Scientist: A proline stands out in this site, the first of a pair in a glycine-rich loop. The protein is a bacterial CHRD domain-containing protein, and the binder is a helical minibinder.

Target: MSIKSVLLAAAIAATATVPATAQYGGRMLSADLRGNAEVPGPGKLDASGSATVRINPGQNRLCYTLSSMRIPRATIAHIHSGRAGVAGPPVVTLRAPSNGRIAECVPVARTLARAMLTNPRAFYVNIHSEAFPTGAVRGQLRR

Starting binder: SPERERLRRAARELIERIIRRGEEAGTPLSPEAVAGFYAFALDEGPDPERALERLLEFLEQVDA

This is the structural model for those sequences.
């Protein structure tokens, strides 16, 4: 086994470790993203993703990690207001995971932060792409 | 139709209220988010009555 193989494994492990934003205070929500959850749909049926969303209402801050598989040319992501099975308005703009993963913090109004923490299933995360402008994958927020 | 136009005006008024709430909270909506609300309510939504219901539900979530 070459030394280069060991170095590649270490680099992958470093990129897969906890992002700095996920360890910072607040309450955590997550979502499993699937193409068959999109409305109008379906999205991309062989694609998947996940979201971790950490919300600190006292600091007006939302920090997120998005990961994706098989979503080429992802353009933008959102948190939307909407229960499962309905399409609703975007309420937080997120950056698309152009290389399969993104982590970032954005400001969030305290009332929206509390609404998401109080009733997370009333909100969903999705990722858009050039081929799926209304959304490639979607999942409801949950504790 | 006159009913459709009335519902569209109501949706615009709700979106303007949502925008003002973001400004008052110190976290204004980005231009992309504003465009998303208008596209949802007026251009891409399935019908104006359902769009109003979703906007009202959102306001209820954030007005608590």
């Amino acid at each position: 086994m070459s030394i280069k193989s060991v170095l590649l494994a270490a680099a992958i492990a470093a990129t897969a470790t906890v992002p700095a934003t996920a360890q910072y205070g607040g309450r955590m929500l997550s979502a499993d993203l699937r193409g068959n959850a999109e409305v109008p749909g379906p999205g991309k049926l062989d694609a998947s993703g996940s979201a971790t969303v950490r919300i600190n209402p006292g600091q007006n801050r939302l920090c997120y990690t998005l990961s994706s598989m098989r979503i080429p040319r992802a353009t933008i992501a959102h948190i939307h207001s909407g229960r499962a099975g309905v399409a609703g308005p975007p309420v937080v703009t997120l950056r698309a995971p152009s290389n399969g993963r993104i982590a970032e913090c954005v400001p969030v109004a305290r009332t929206l932060a509390r609404a998401m923490l109080t009733n997370p299933r009333a909100f969903y995360v999705n990722i858009h792409s050039e081929a799926f402008p209304t959304g490639a994958v979607r999942g409801q927020l949950r504790r | 139709s006159p009913e459709r136009e009335r519902l569209r005006r109501a949706a615009r008024e709700l979106i303007e209220r949502i925008i003002r709430r973001g400004e008052e909270a110190g976290t204004p909506l980005s231009p992309e988010a504003v465009a998303g609300f208008y596209a949802f309510a007026l251009d891409e939504g399935p019908d104006p009555e359902r769009a109003l219901e979703r906007l009202l539900e959102f306001l209820e979530q954030v007005d608590a």

Colleague: All structures and binding effects here come from prediction, with no laboratory measurement behind them.

Scientist: Take G to R at position 36, E to D at position 57 and Q to N at position 61. Binder G36 grazes target P90, E57 pairs with target R83, and Q61 rests on target F123. Better or worse?

Colleague: A worse binder, by prediction, with no reliable pose. The shorter D57 and N61 may fall short of their partners.

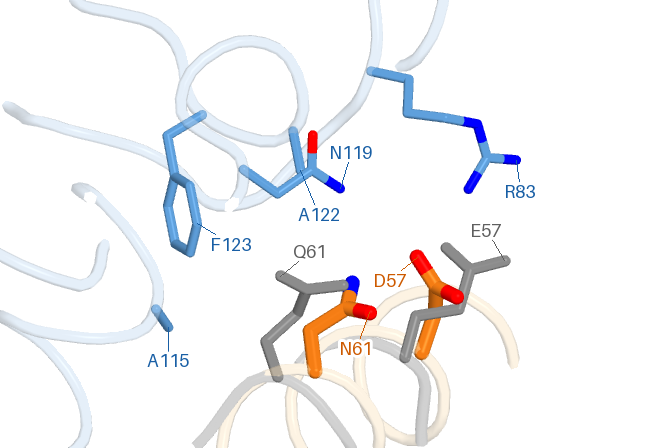
Binder Q61N and E57D near target R83 and F123, with old side chains gray, new ones orange and target residues blue. Only one of the repeated predictions is pictured each time, with dashes for its possible hydrogen bonds; only those that persist from model to model count as bonds in the text.

Scientist: What would you expect from F to H at position 37, L to R at position 55, F to N at position 58 and Q to E at position 61? The originals respectively cover target P89, brush it, meet target S81 and V91, and touch target F123.

Colleague: Expect weaker binding, with placement uncertain. Polar replacements probably suit this largely nonpolar surface poorly.

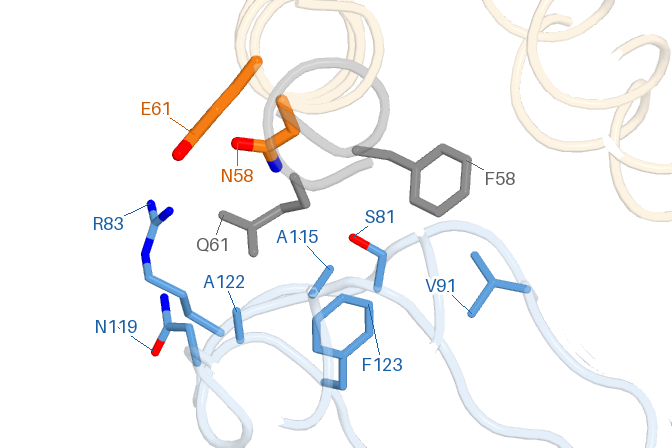
Binder F58N and Q61E near target S81, V91 and F123.

Scientist: Is a variant with G to V at position 36, R to I at position 54, E to D at position 57 and Q to H at position 61 better? The originals meet target P90, V86, R83 and F123, respectively.

Colleague: No, predicted worse, without a settled pose. Removing the repulsion between binder R54 and nearby target R83 is apparently not enough.

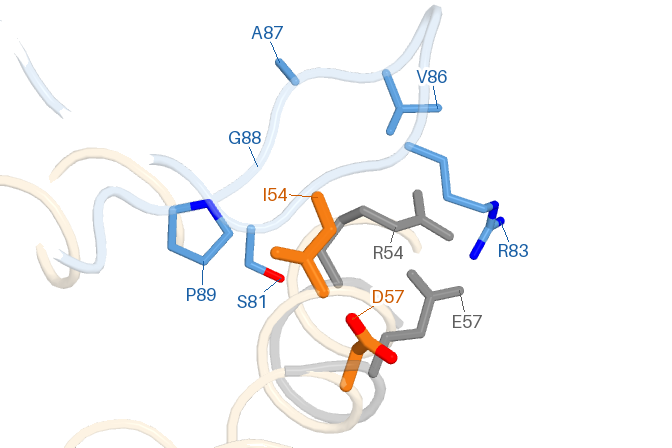
Binder R54I and E57D near target R83 and V86.

Scientist: Assess E to L at position 13, A to R at position 25, T to Q at position 27 and D to H at position 43. Binder A25 skims target A109, while T27 touches target V108 and A109, hydrogen-bonding to the latter's backbone. The others lack steady contacts.

Colleague: A worse binder in the prediction, with no clear docking. Glutamine may be too long to keep that bond.

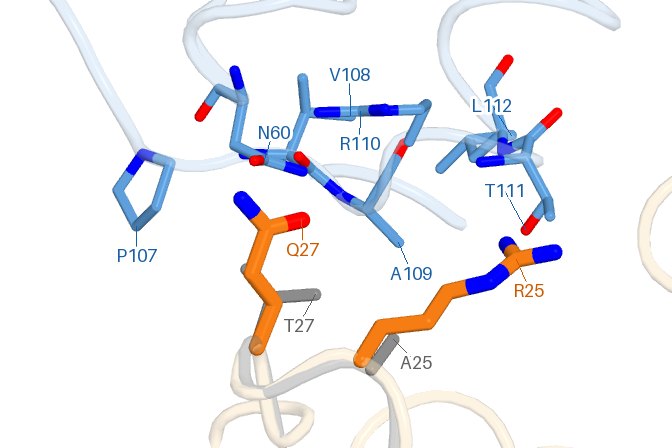
Binder T27Q and A25R near target V108 and A109.

Scientist: What about A to G at position 33, F to R at position 58, Q to L at position 61 and V to I at position 62? In order, the originals graze target T93 and contact target V91, F123 and L112.

Colleague: Expect weaker binding and no dependable pose. Glycine can loosen a helix, and arginine may put charge against nonpolar surface.

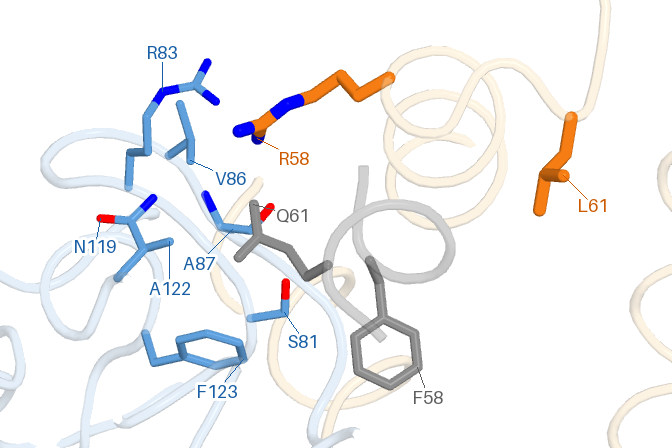
Binder F58R and Q61L near target S81 and F123.

Scientist: Keep those mutations at 61 and 62, where the originals meet target F123 and L112, and pair them with just A to D at position 41, which has no steady contact. Is that better?

Colleague: No, predicted worse, with placement unresolved. Aspartate might disturb the binder's helix, but the contacts cannot say.

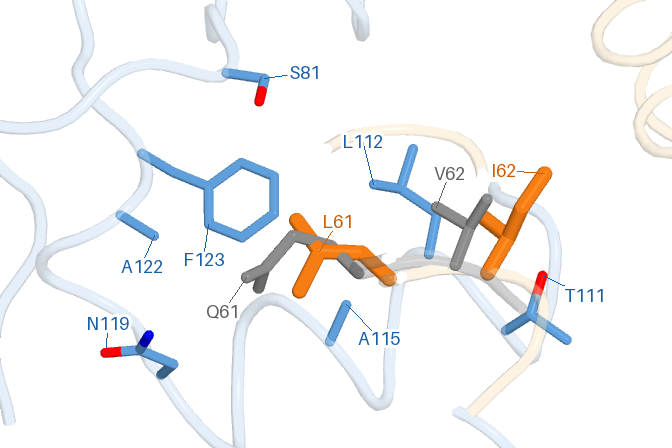
Binder Q61L and V62I near target L112 and F123.

Scientist: How would you judge A to G at position 33, F to L at position 40 and Q to V at position 61? Binder A33 brushes target T93, F40 covers target G88 and P89, and Q61 meets target F123.

Colleague: A worse binder, as modelled, lacking a firm pose. Leucine may cover the loop less well than a flat ring.

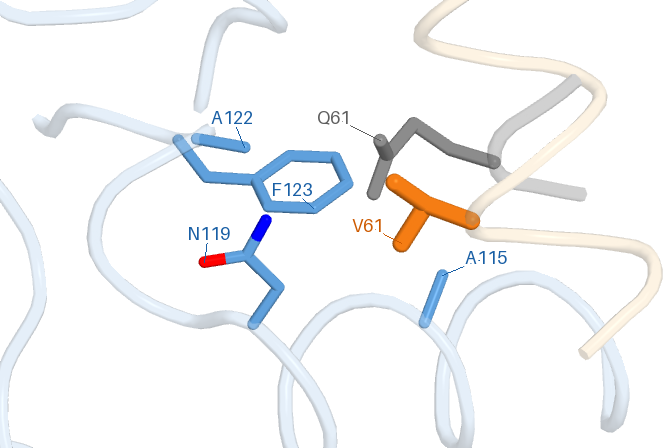
Binder Q61V near target A122 and F123.

Scientist: Suppose we make F to Y at position 40, R to I at position 54, F to L at position 58 and Q to R at position 61. The originals lie against target P89, V86, V91 and F123, respectively.

Colleague: Expect weaker binding. No convincing pose emerges, and with four contacts altered, no single mutation takes the blame.

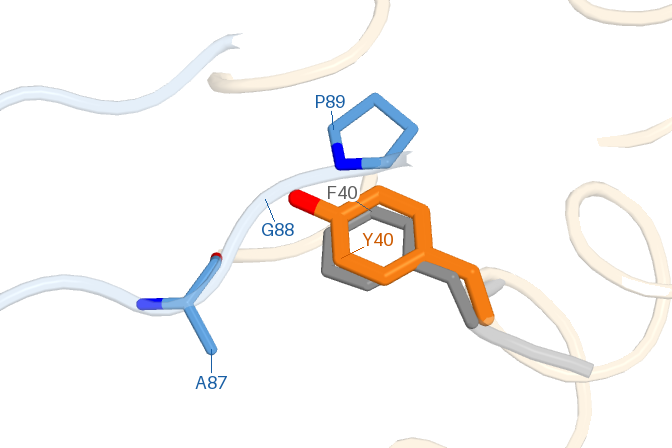
Binder F40Y near target A87, G88 and P89.

Scientist: Do A to M at position 33, F to H at position 37, F to Y at position 40 and V to F at position 62 improve it? Binder A33 skims target T93, both phenylalanines touch target P89, and V62 meets target L112.

Colleague: No, predicted worse, with docking uncertain. More polar rings may suit the proline less, or the larger side chains may crowd the interface.

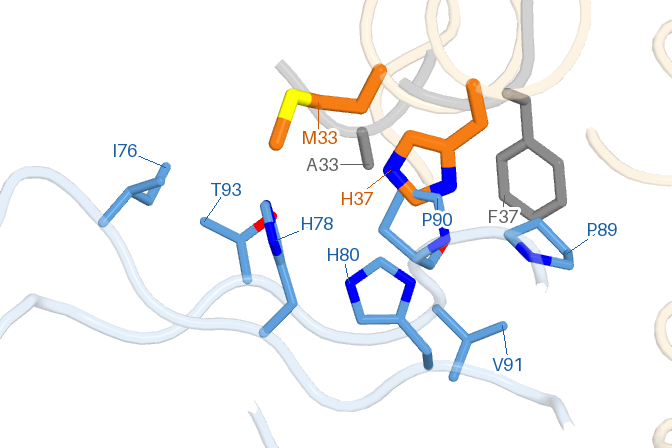
Binder F37H and A33M near target P89, V91 and T93.

Scientist: Weigh up A to V at position 33, F to N at position 37, F to R at position 40 and E to K at position 57. The originals graze target T93, share target P89 and pair with target R83.

Colleague: A worse binder, computationally, with no trustworthy placement. Both rings are gone, and lysine may repel target R83. The starting design remains the current lead.

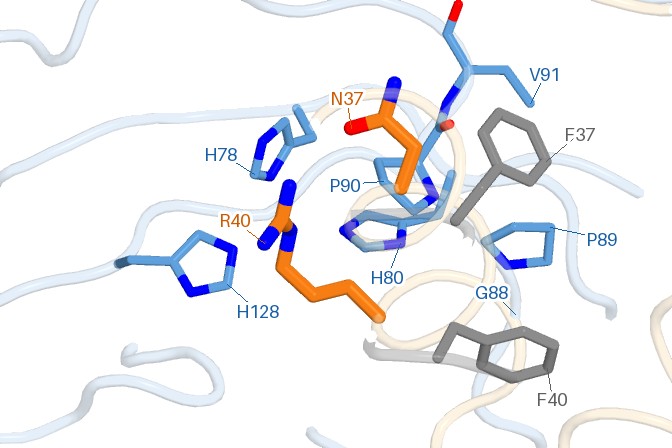
Binder F37N and F40R near target G88, P89 and P90.

Scientist: What would you expect from G to M at position 22, T to D at position 27 and E to Y at position 44? Only binder T27 has steady contacts, with target V108 and A109.

Colleague: Expect much stronger binding, so all three enter the current lead. Binder D27 hydrogen-bonds to the backbone of target R110 and T111. It plausibly caps the start of that helix, where free amide groups welcome negative charge, though its effect is not isolated. Binder M22 grazes target A109 and T111, while Y44 has no steady partner.

The pose also shifts. Binder F37 gains target V91, Q61 gains target A122 and a hydrogen bond to target N119, and V62 leaves target L112.

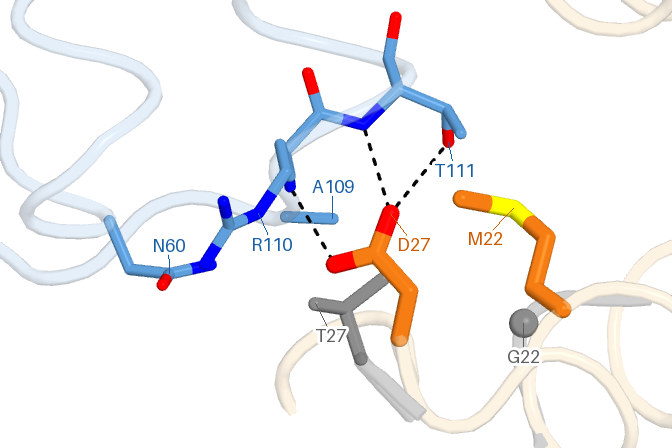
Binder T27D and G22M near target A109, R110 and T111.

Scientist: Is adding D to N at position 27, A to K at position 33 and Q to E at position 61 better? Binder D27 and Q61 make those hydrogen bonds, and A33 brushes target P90 and V91.

Colleague: No, predicted far worse, with no reliable pose. Neutral asparagine may cap less well, and the two new charges may fit poorly beside nonpolar residues.

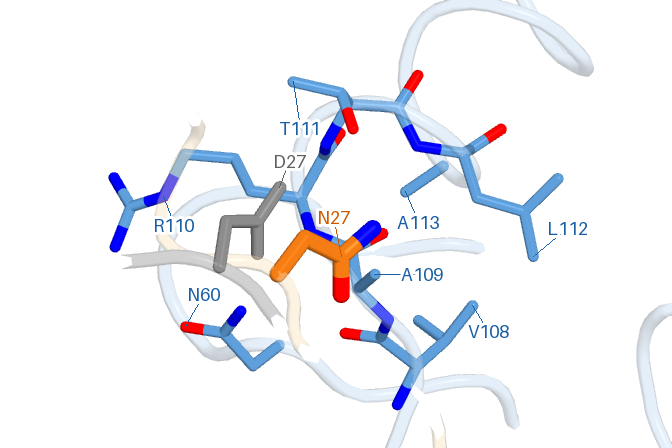
Binder D27N near target R110 and T111.

Scientist: Assess A to K at position 25, A to V at position 33, E to R at position 60 and Q to L at position 61. Binder A25 and E60 lack steady contacts, A33 skims target P90 and V91, and Q61 meets target N119, A122 and F123.

Colleague: A better binder by prediction, and all four join the current lead. Binder K25 rests on target T111, V33 on target V91, and L61 on target N119, A122 and F123, giving up the hydrogen bond. Binder R60 has no steady contact. Elsewhere, binder E32 gains a hydrogen bond to target T93, and R54 leaves target G88.

Fuller nonpolar packing probably helps. Binder V33 and L61 both appear in earlier losing variants, so the pose or accompanying mutations seem to matter.

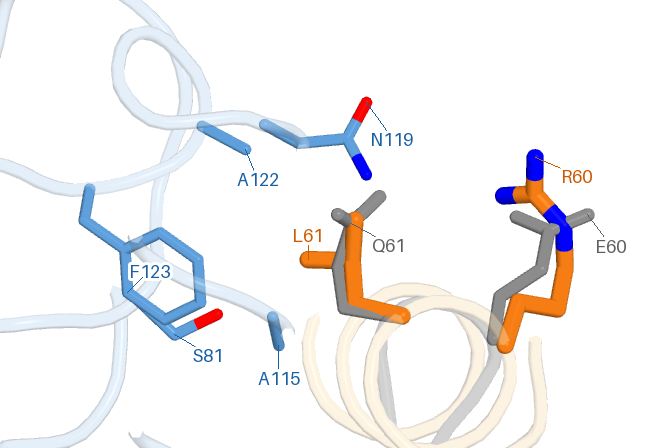
Binder Q61L and E60R near target N119, A122 and F123.

Scientist: What follows from E to D at position 32, F to R at position 37, R to L at position 54 and L to M at position 61? In order, the originals contact target T93, P89 and V91, V86, and the F123 patch.

Colleague: Expect much weaker binding, with no settled placement. Arginine likely suits the proline and valine poorly, and aspartate may not reach the threonine.

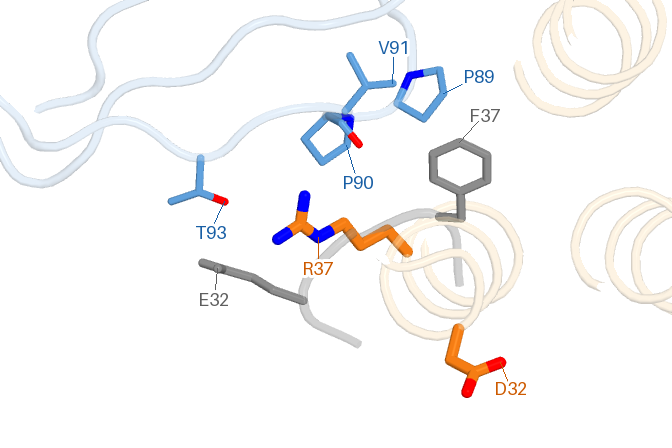
Binder F37R and E32D near target P89, V91 and T93.

Scientist: Are D to Q at position 27, F to Y at position 37, R to K at position 54 and F to Y at position 58 an improvement? Binder D27 bonds to target R110 and T111, F37 covers target P89 and V91, R54 touches target V86, and F58 meets target V91 and L112.

Colleague: No, predicted far worse, without a clear pose. The cap loses its charge, and the tyrosine hydroxyls may be buried without partners.

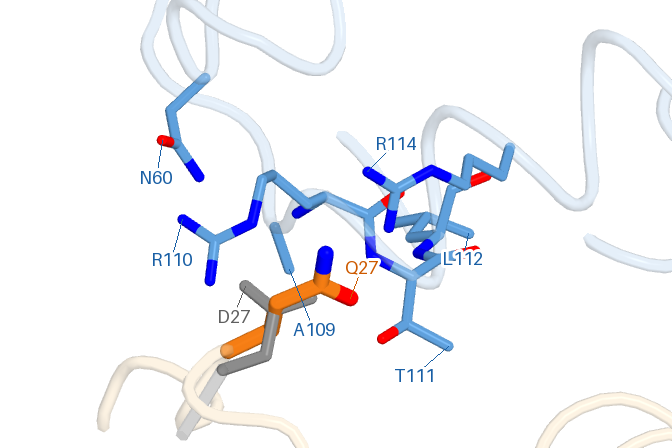
Binder D27Q near target R110 and T111.

Scientist: How about E to R at position 3, A to R at position 35, E to R at position 53 and V to I at position 62? Only binder V62 has a steady contact, with target T111.

Colleague: A better binder, as predicted, and all four carry forward. Binder I62 stays on target T111, the arginines have no steady partners, and E57 loses its salt bridge to target R83. These contacts do not explain the gain.

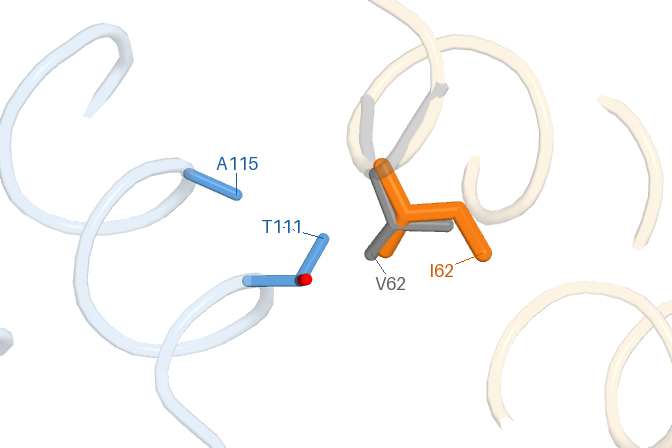
Binder V62I near target T111 and A115.

Scientist: Which design is best overall?

Colleague: That one, with a confidently modelled interface and far better predicted binding than the start: SPRRERLRRAARELIERIIRRMEEKGDPLSPEVVRGFYAFALDYGPDPERALRRLLEFLRLIDA

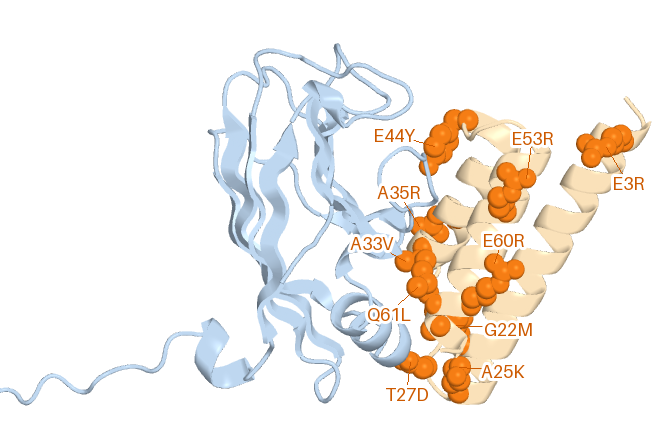
The final complex, with the target pale blue, the binder pale orange and side chains that differ from the start as orange spheres.

Scientist: So what does this target want?

Colleague: The predictions favor aspartate at binder position 27, capping the helix at target R110 and T111, with binder M22, K25 and I62 around that threonine. They favor phenylalanines at binder positions 37 and 40 over target P89, and at 58 against target S81, V91 and L112. Binder V33 adds nonpolar contact with target V91, and L61 with target A122 and F123. At the edges, binder E32 bonds to target T93 and R54 leans on target V86.

They disfavor variants that neutralize the aspartate, replace those phenylalanines or put charge at binder position 61. Since mutations always come in groups, each preference remains an inference.